# A minibinder at the helices and strands of a DUF3284 protein

The target, a DUF3284 domain-containing protein from Bacillota: MIQVQELLYIDAADFFKHIAESVAYDISEATGKKVRVKQLHKGFSYKKTMKNKVGRKGEVDINITEWDPPHIYKAEFSSYGGVNTLSYEIEDLADGRIGVTYSEDFKGRNRSSDWNFKLMNLFYKGRAKKRATRLLRAVEKYAQEEKAKENKIEDNQEA

The starting binder, of 88 residues: MSLEEFEEFVSKFIKIILDLELVFNGNPLFNDNMSFDEWFEENYDIFKDFFEEVYGDDEDYDFDDFTKEQVRKLFKKQLEKEKIKASL

The predicted pose of the binder on its target:
Amino acid sequence: MIQVQELLYIDAADFFKHIAESVAYDISEATGKKVRVKQLHKGFSYKKTMKNKVGRKGEVDINITEWDPPHIYKAEFSSYGGVNTLSYEIEDLADGRIGVTYSEDFKGRNRSSDWNFKLMNLFYKGRAKKRATRLLRAVEKYAQEEKAKENKIEDNQEA
Amino acid sequence: MSLEEFEEFVSKFIKIILDLELVFNGNPLFNDNMSFDEWFEENYDIFKDFFEEVYGDDEDYDFDDFTKEQVRKLFKKQLEKEKIKASL
């Protein structure tokens, strides 16, 4: 299990909007049907074909286990090899920032291989945690840029 | 540690990482389009830590017997083997 906590200089609605749009886009791409953010809810599920570095394919079943905008998003990613769960928990702070807690937890189907468990733990500690930190900072940057565009539009309309 | 033993260790590492990627790349907010060199750098420290987890208490095995460039060549070799298998 990994957990990353960041203080971000955006509000929860702007942060969550980016997550929700990315999820709706992913579902639309995976299913070939246009899915909009307003259709997302707890219990929504879909299938997705994934590729690894060498192009090997695997099927992943995704189920949204919690959907409480703008504060909670949780999902399960299930494959033959196991289940990865992710969690976003967003807290509004008194100073106008948000506290985001992002978690990932992987439970493998086969527990008998010492090497599989050792490497899974190292992969979580090294790669997944760095990836999560980069993700949260990228979402913050994107949301700030979108808010700056909205402010420009409002200023032009006032003139 | 013999070169043959080390190659087998690299092979097992690569296979496990490729399986883990199928699960972790499911998150739609991630961009995982990496060159080989970027992919190698992301996994080299994990590989070193994994070697130490497996052999770190064994005085007969020393990670420093192998250069980073030797490891890079073995990674590339093993990825090509796995790529051929994936195309079948």

On the target, a helical face presents Trp115, Leu119, Leu122 and Phe123, followed by Arg127 and Arg131. Strands contribute Met50, Arg56, Val60, Phe77 and Phe106, and a loop adds Lys53 and Val54. The binder's first helix and the loop after it reach across both regions, its second helix lies along the helical face, and its third meets the target's loop.

All structures and binding effects described here are computed, and none has been measured. Each trial modifies the incumbent, the best design so far. Substituted residues always belong to the binder, and the partners they touch belong to the target.

## Along the strands and the adjoining helices

Trial 1 introduces F13Y/D19N/E82Q. Phe13 rests on target Leu119, while Asp19 and Glu82 each form a salt bridge with Arg56, and Glu82 also touches target Val54. The binder bearing these substitutions is predicted to hold the target less well than the incumbent. No reliable binding geometry emerges. Neutralizing the partners of Arg56 is a plausible cost, but the added tyrosine hydroxyl could contribute too.

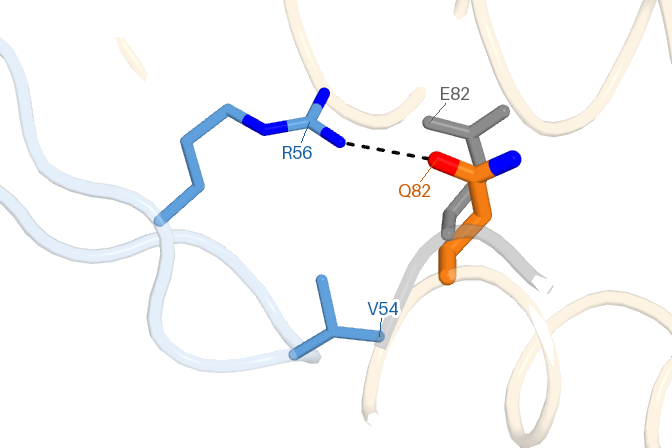
E82Q beside target Val54 and Arg56, with the old side chain gray, the new one orange and target residues blue. Dashes in these pictures mark polar contacts in a single prediction; only those that persist from model to model count as bonds in the text.

Trial 2 makes the single substitution L22I, where leucine lies against target Lys51, Asn52, Lys57 and Gly58. The variant looks like a better binder in the prediction and becomes the incumbent. Isoleucine gives up Lys57 and reaches Met50, while binder Val23 gains target Ser79. Branching closer to the backbone probably suits this strand surface.

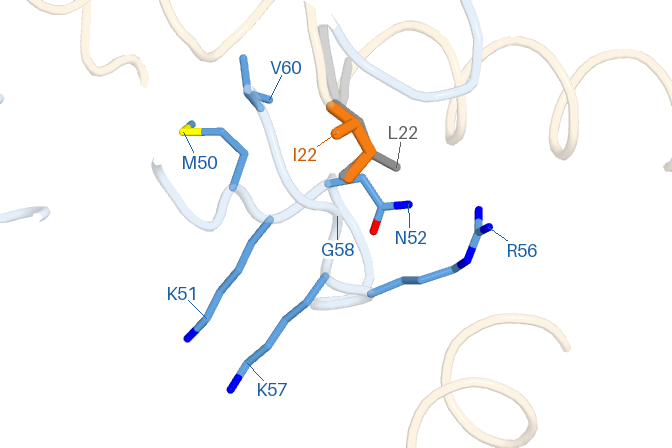
L22I among target residues including Met50, Lys51, Asn52 and Gly58.

Trial 3 combines I17K/L29K/V54I. Ile17 touches target Leu119 and Phe123, Leu29 sits among Ile19, Ser22, Tyr88 and Leu135, and binder Val54 meets Trp115. The predicted affinity trails that of the incumbent. Lys17 retains only Phe123, Lys29 keeps Leu135 and hydrogen-bonds to His18, and Ile54 stays on Trp115. Binder Glu21 also loses its salt bridge to target Arg127. Adding positive charge near an already basic site may be the penalty.

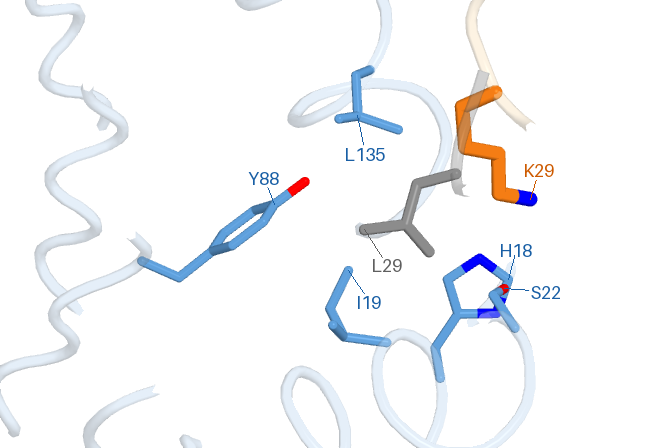
L29K with target His18, Ile19, Ser22, Tyr88 and Leu135.

Trial 4 brings V23I/G26A/L29E. Val23 contacts target Phe77, Ser79, Asn84 and Phe106, Gly26 makes a backbone hydrogen bond to Lys48, and Leu29 lies by Ile19, Ser22, Tyr88 and Leu135. Computed against the incumbent, the outcome is positive for binding, and all three are carried forward.

Ile23 extends to Ser78 and Val83. Ala26 keeps the backbone bond and adds Met50, Val60 and Phe77. Glu29 hydrogen-bonds to Ser22 while still touching Ile19 and Leu135. Small additions of carbon seem to fill space over the strands, though no substitution can be credited separately.

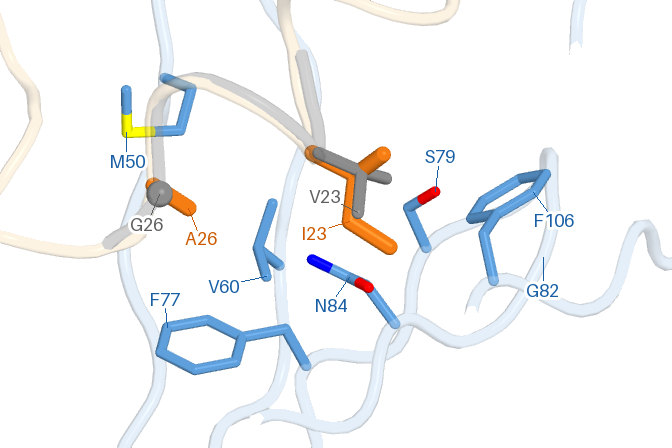
V23I and G26A with target residues including Met50, Val60, Phe77 and Phe106.

## Around Phe123 and Arg131

Trial 5 tests F24I. The ring of Phe24 spans target Phe123, Tyr124, Arg127, Ala128 and Arg131, and its backbone hydrogen-bonds to Arg131. Evaluated for binding, the substitution is predicted to be unfavorable. Ile24 keeps only Phe123 and the backbone bond, and binder Ile17 and Glu21 both lose Phe123. In this setting, the smaller side chain apparently leaves lost packing uncompensated.

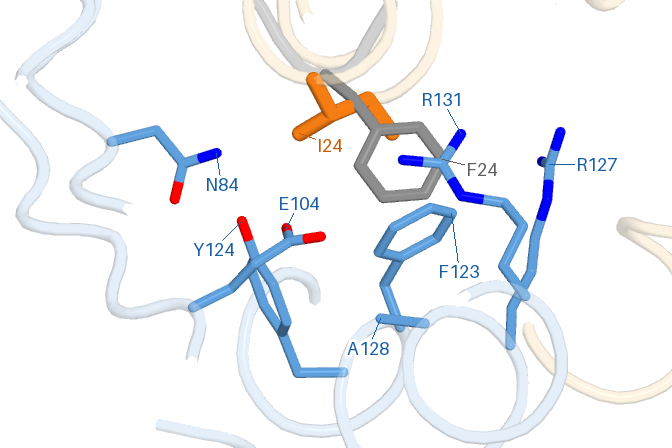
F24I near target Phe123, Tyr124, Arg127, Ala128 and Arg131.

Trial 6 tests I46L in the second helix, where isoleucine meets target Leu122, Phe123, Gly126 and Arg127. The modelled binder sticks about as well as the incumbent, which is retained. Leucine trades Gly126 and Arg127 for Leu119, suggesting that either isomer can cover this hydrophobic patch.

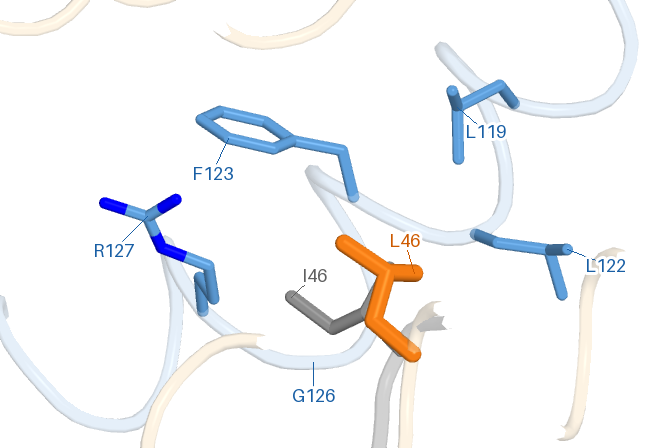
I46L with target Leu119, Leu122, Phe123, Gly126 and Arg127.

Trial 7 applies I17Q/A26E/E42D. Ile17 touches target Leu119 and Phe123, Ala26 nestles against Met50, Val60 and Phe77, and Glu42 only grazes Arg127, Lys130 and Arg134. The variant looks like a far worse binder in the prediction. The binder shifts position: Gln17 has no lasting partner, Asp42 just brushes Arg127, and Glu26 leaves the strands to pair with Arg131. That salt bridge probably cannot repay the hydrophobic contact surrendered.

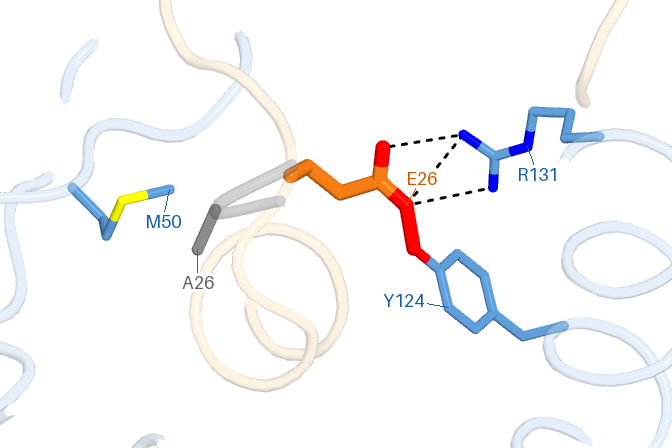
A26E with target Met50, Tyr124 and Arg131, the old binder overlaid on the new pose.

Trial 8 introduces I16M/I17P/Y55F. Ile16 contacts target Asn116 and Leu119, Ile17 contacts Leu119 and Phe123, and Tyr55 skims Trp115. The predicted affinity roughly equals that of the incumbent, so none is kept. Met16 covers Leu119 and Phe123, Pro17 touches Phe123, and Phe55 has no persistent partner. Proline usually strains a helix, but methionine may compensate by covering the same patch.

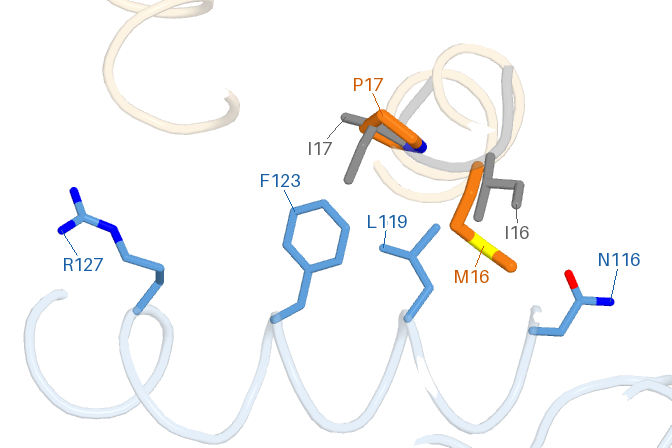
I16M and I17P with target Asn116, Leu119, Phe123 and Arg127.

Trial 9 joins I17L/F30M/V54I. Ile17 again starts on target Leu119 and Phe123, Phe30 on Arg131 and Leu135, and binder Val54 on Trp115. Relative to the incumbent, the computed outcome is negative for binding. Met30 and Ile54 keep their predecessors' partners, but Leu17 loses Leu119, and binder Phe24 loses Arg127 and Arg131, backbone bond included. Even conservative substitutions may therefore unsettle a neighbor.

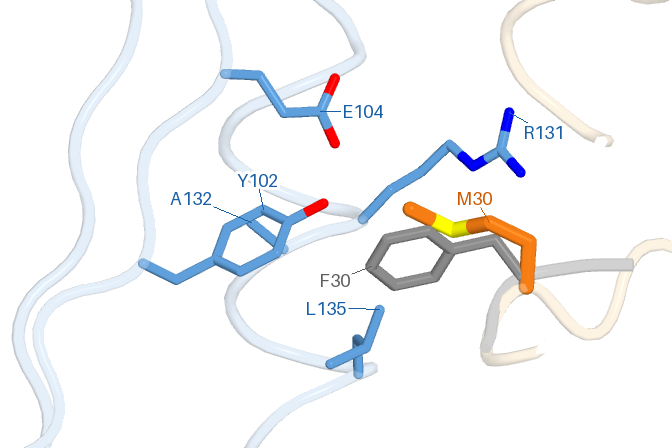
F30M near target residues including Arg131, Ala132 and Leu135.

## From Trp115 along the helical face

Trial 10 pairs V54I/L88Q. Binder Val54 touches target Trp115, whereas the terminal Leu88 has no regular partner. The predicted effect on binding is favorable, and the variant becomes the incumbent. Ile54 remains on Trp115, Gln88 stays free, and binder Glu53 gains target Lys118. Fuller coverage of the indole is conceivable, but the contacts explain little. The earlier losses involving V54I may have come from its companions.

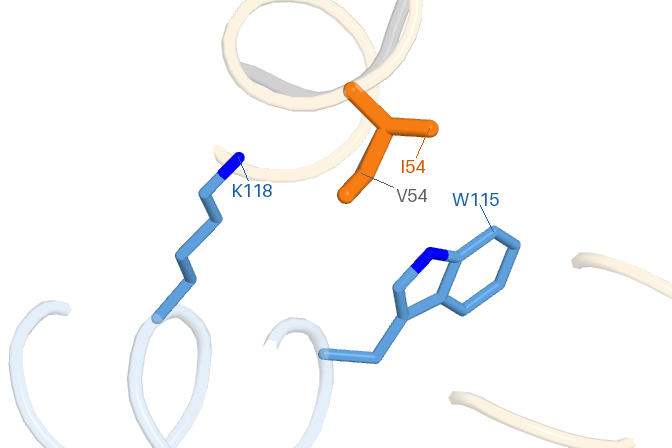
V54I beside target Trp115 and Lys118.

Trial 11 makes V10I/L20N/I46L. Val10 has no stable contact with the target, Leu20 meets Phe106, Met120 and Phe123, and Ile46 meets Leu122, Phe123, Gly126 and Arg127. This binder is expected to attach about as well as the incumbent, which stays. Ile10 remains unengaged, and Leu46 again moves toward Leu119. Asn20 keeps Met120 and hydrogen-bonds to Asn116, perhaps offsetting its lost aromatic partners.

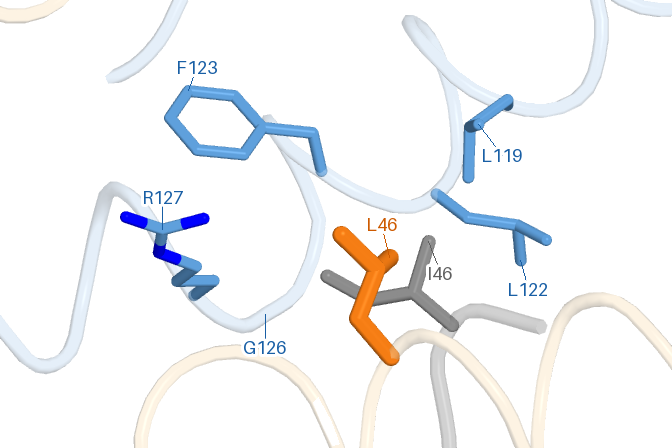
I46L against target Leu119, Leu122, Phe123, Gly126 and Arg127.

Trial 12 adds hydroxyls through F13Y/F24Y. Phe13 lies on target Leu119, and Phe24 spans Phe123, Tyr124, Arg127, Ala128 and Arg131. In the prediction, the variant looks like a much poorer binder. Both tyrosines keep those partners, and Tyr24 even adds a hydrogen bond to Arg131, so the contacts do not account for the drop. Stripping water from a hydroxyl could be a hidden cost.

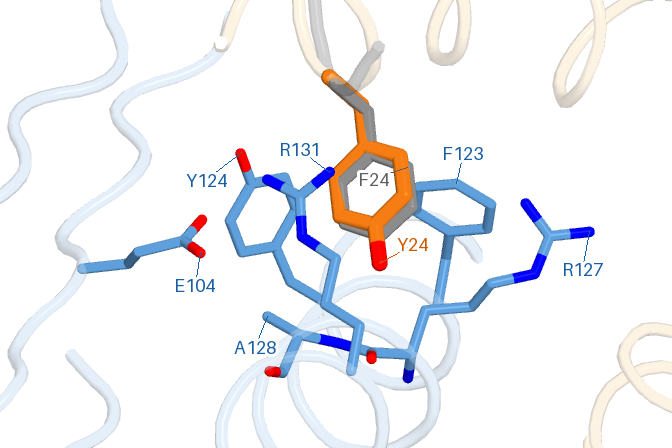
F24Y with target residues including Glu104, Phe123, Tyr124 and Arg131.

Trial 13 combines L20N/F24I/I46L. Leu20, Phe24 and Ile46 all converge on target Phe123, with Leu20 also reaching Phe106 and Met120, and the other two reaching Arg127. The predicted affinity exceeds that of the incumbent, and all three are adopted.

Asn20 bonds to Asn116, Ile24 holds Phe123 and the backbone bond to Arg131, and Leu46 covers Leu119, Leu122 and Phe123. Binder Asp19 regains its salt bridge to target Arg56. F24I alone was predicted to hurt, and the other two made no clear difference alongside V10I. These neighbors around one target ring therefore seem to depend on one another, perhaps settling together into a different fit.

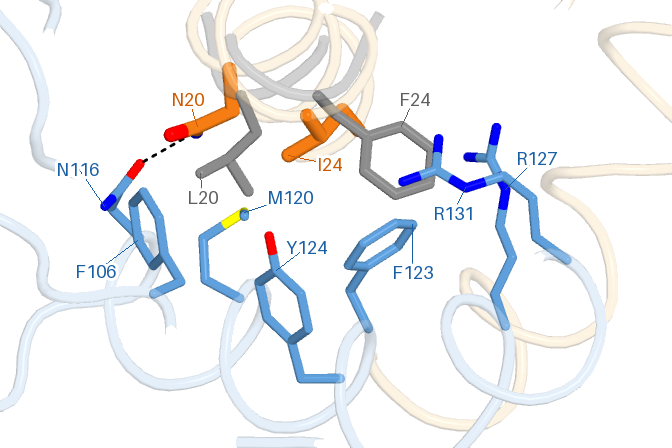
F24I and L20N with target residues including Asn116, Met120, Phe123 and Arg131.

## Across the strands and the helical face

Trial 14 introduces N20Q/E21A/A26K. Asn20 bonds to target Asn116, Glu21 bonds to the backbone of Lys53, and Ala26 touches Val60 and Phe77 while its backbone bonds to Lys48. Against the incumbent, the computed outcome is strongly negative for binding. All these hydrogen bonds disappear. Lys26 finds a salt bridge with Glu104, but binder Ile23 loses target Phe77 and Ser78. As with glutamate, a long charged side chain at position 26 may displace the surrounding packing.

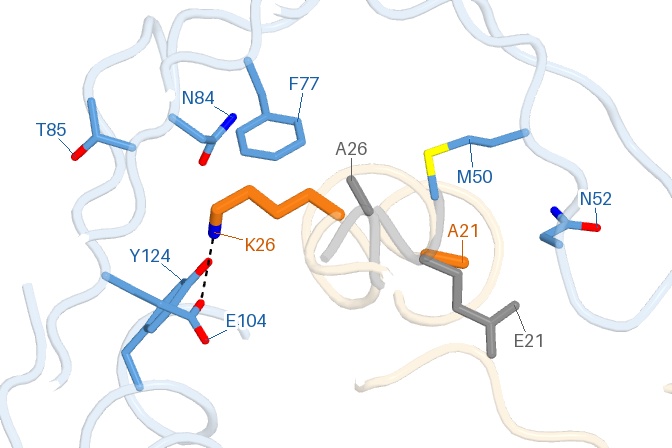
A26K and E21A with target residues including Asn52, Phe77, Asn84 and Glu104.

Trial 15 makes F13L/F50H. Phe13 rests on target Leu119, and Phe50 covers Trp115, Lys118, Leu119 and Leu122. The predicted effect on binding is highly unfavorable. Leu13 no longer holds a partner, His50 keeps only Trp115 and Leu119, and binder Asn20 loses its bond to target Asn116. Smaller or more polar side chains probably leave this hydrophobic face poorly covered.

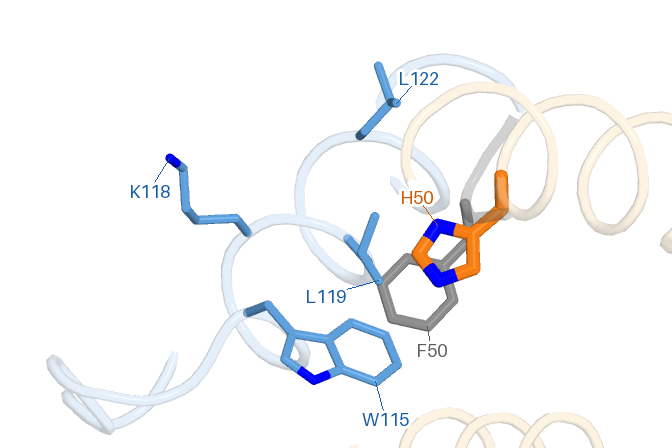
F50H with target Trp115, Lys118, Leu119 and Leu122.

Trial 16 applies N20H/I23T/F50I. Asn20 engages target Asn116 and Met120, Ile23 lies across Phe77, Ser78, Ser79, Asn84 and Phe106, and Phe50 covers the patch from Trp115 to Leu122. The resulting binder is predicted to stick far less well than the incumbent. His20 turns to Phe106, Thr23 hydrogen-bonds to Ser79 but loses Ser78, and Ile50 makes no consistent contact. Weakening both faces at once is a likely cause.

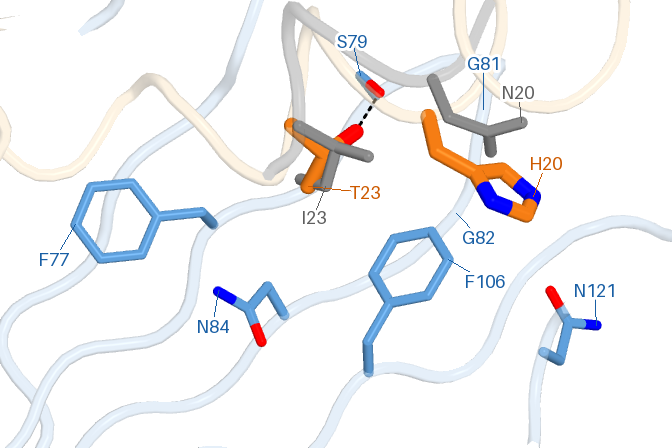
I23T and N20H with target residues including Phe77, Ser79, Asn84 and Phe106.

Trial 17 pairs I24K/L79V. Ile24 touches target Phe123 and bonds through its backbone to Arg131, while Leu79 leans on Lys53. The modelled variant looks like a far worse binder. Lys24 preserves both interactions, Val79 only brushes target Val54, and binder Asn43 loses its hydrogen bond to target Arg127. Repulsion between lysine and the nearby arginines, or a looser hold on the loop, could be responsible.

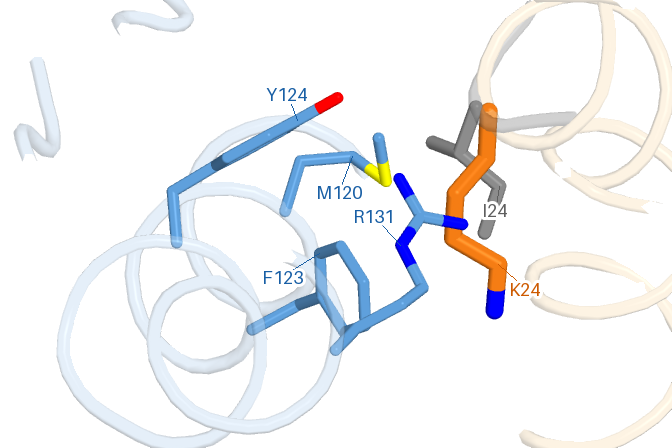
I24K with target Met120, Phe123, Tyr124 and Arg131.

## The interface as a whole

The best design is that of trial 13, carrying L20N/L22I/V23I/F24I/G26A/L29E/I46L/V54I/L88Q. It is predicted to bind far better than the starting binder, with a confidently modelled interface.

Its sequence: MSLEEFEEFVSKFIKIILDNEIIINANPEFNDNMSFDEWFEENYDLFKDFFEEIYGDDEDYDFDDFTKEQVRKLFKKQLEKEKIKASQ

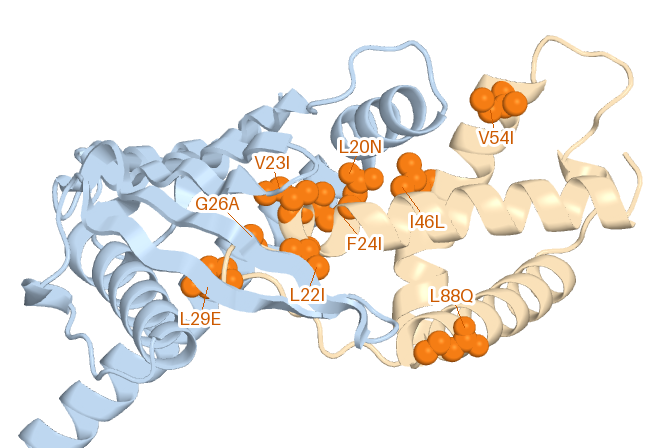
The final complex, with the target pale blue, the binder pale orange and side chains that differ from the start shown as orange spheres.

On the target's helical face, from Trp115 to Phe123, the predictions favor hydrophobic coverage: phenylalanine at binder positions 13 and 50, with aliphatic side chains at 16, 17, 46 and 54. Position 24 depends on its neighbors, favoring phenylalanine beside binder Leu20 and Ile46, while isoleucine works with Asn20 and Leu46. Over the strands, they favor compact nonpolar residues, namely binder Ile22, Ile23 and Ala26.

Polar residues complete the favored design. Binder Asp19 and Glu82 pair with target Arg56, and binder Glu42 with target Arg127 and Arg134. Hydrogen bonds join binder Asn20 to target Asn116, binder Glu21 to the backbone of target Lys53, and binder Glu29 to target His18 and Ser22.

The predictions disfavor variants that replace Phe13 or Phe50, put long charged side chains at 26, add lysine near the target's basic residues, or neutralize the partners of Arg56. These warnings come from combined substitutions, so individual blame remains uncertain. Across them, a new hydrogen bond or salt bridge is no assurance of better predicted binding, particularly when nearby packing is lost.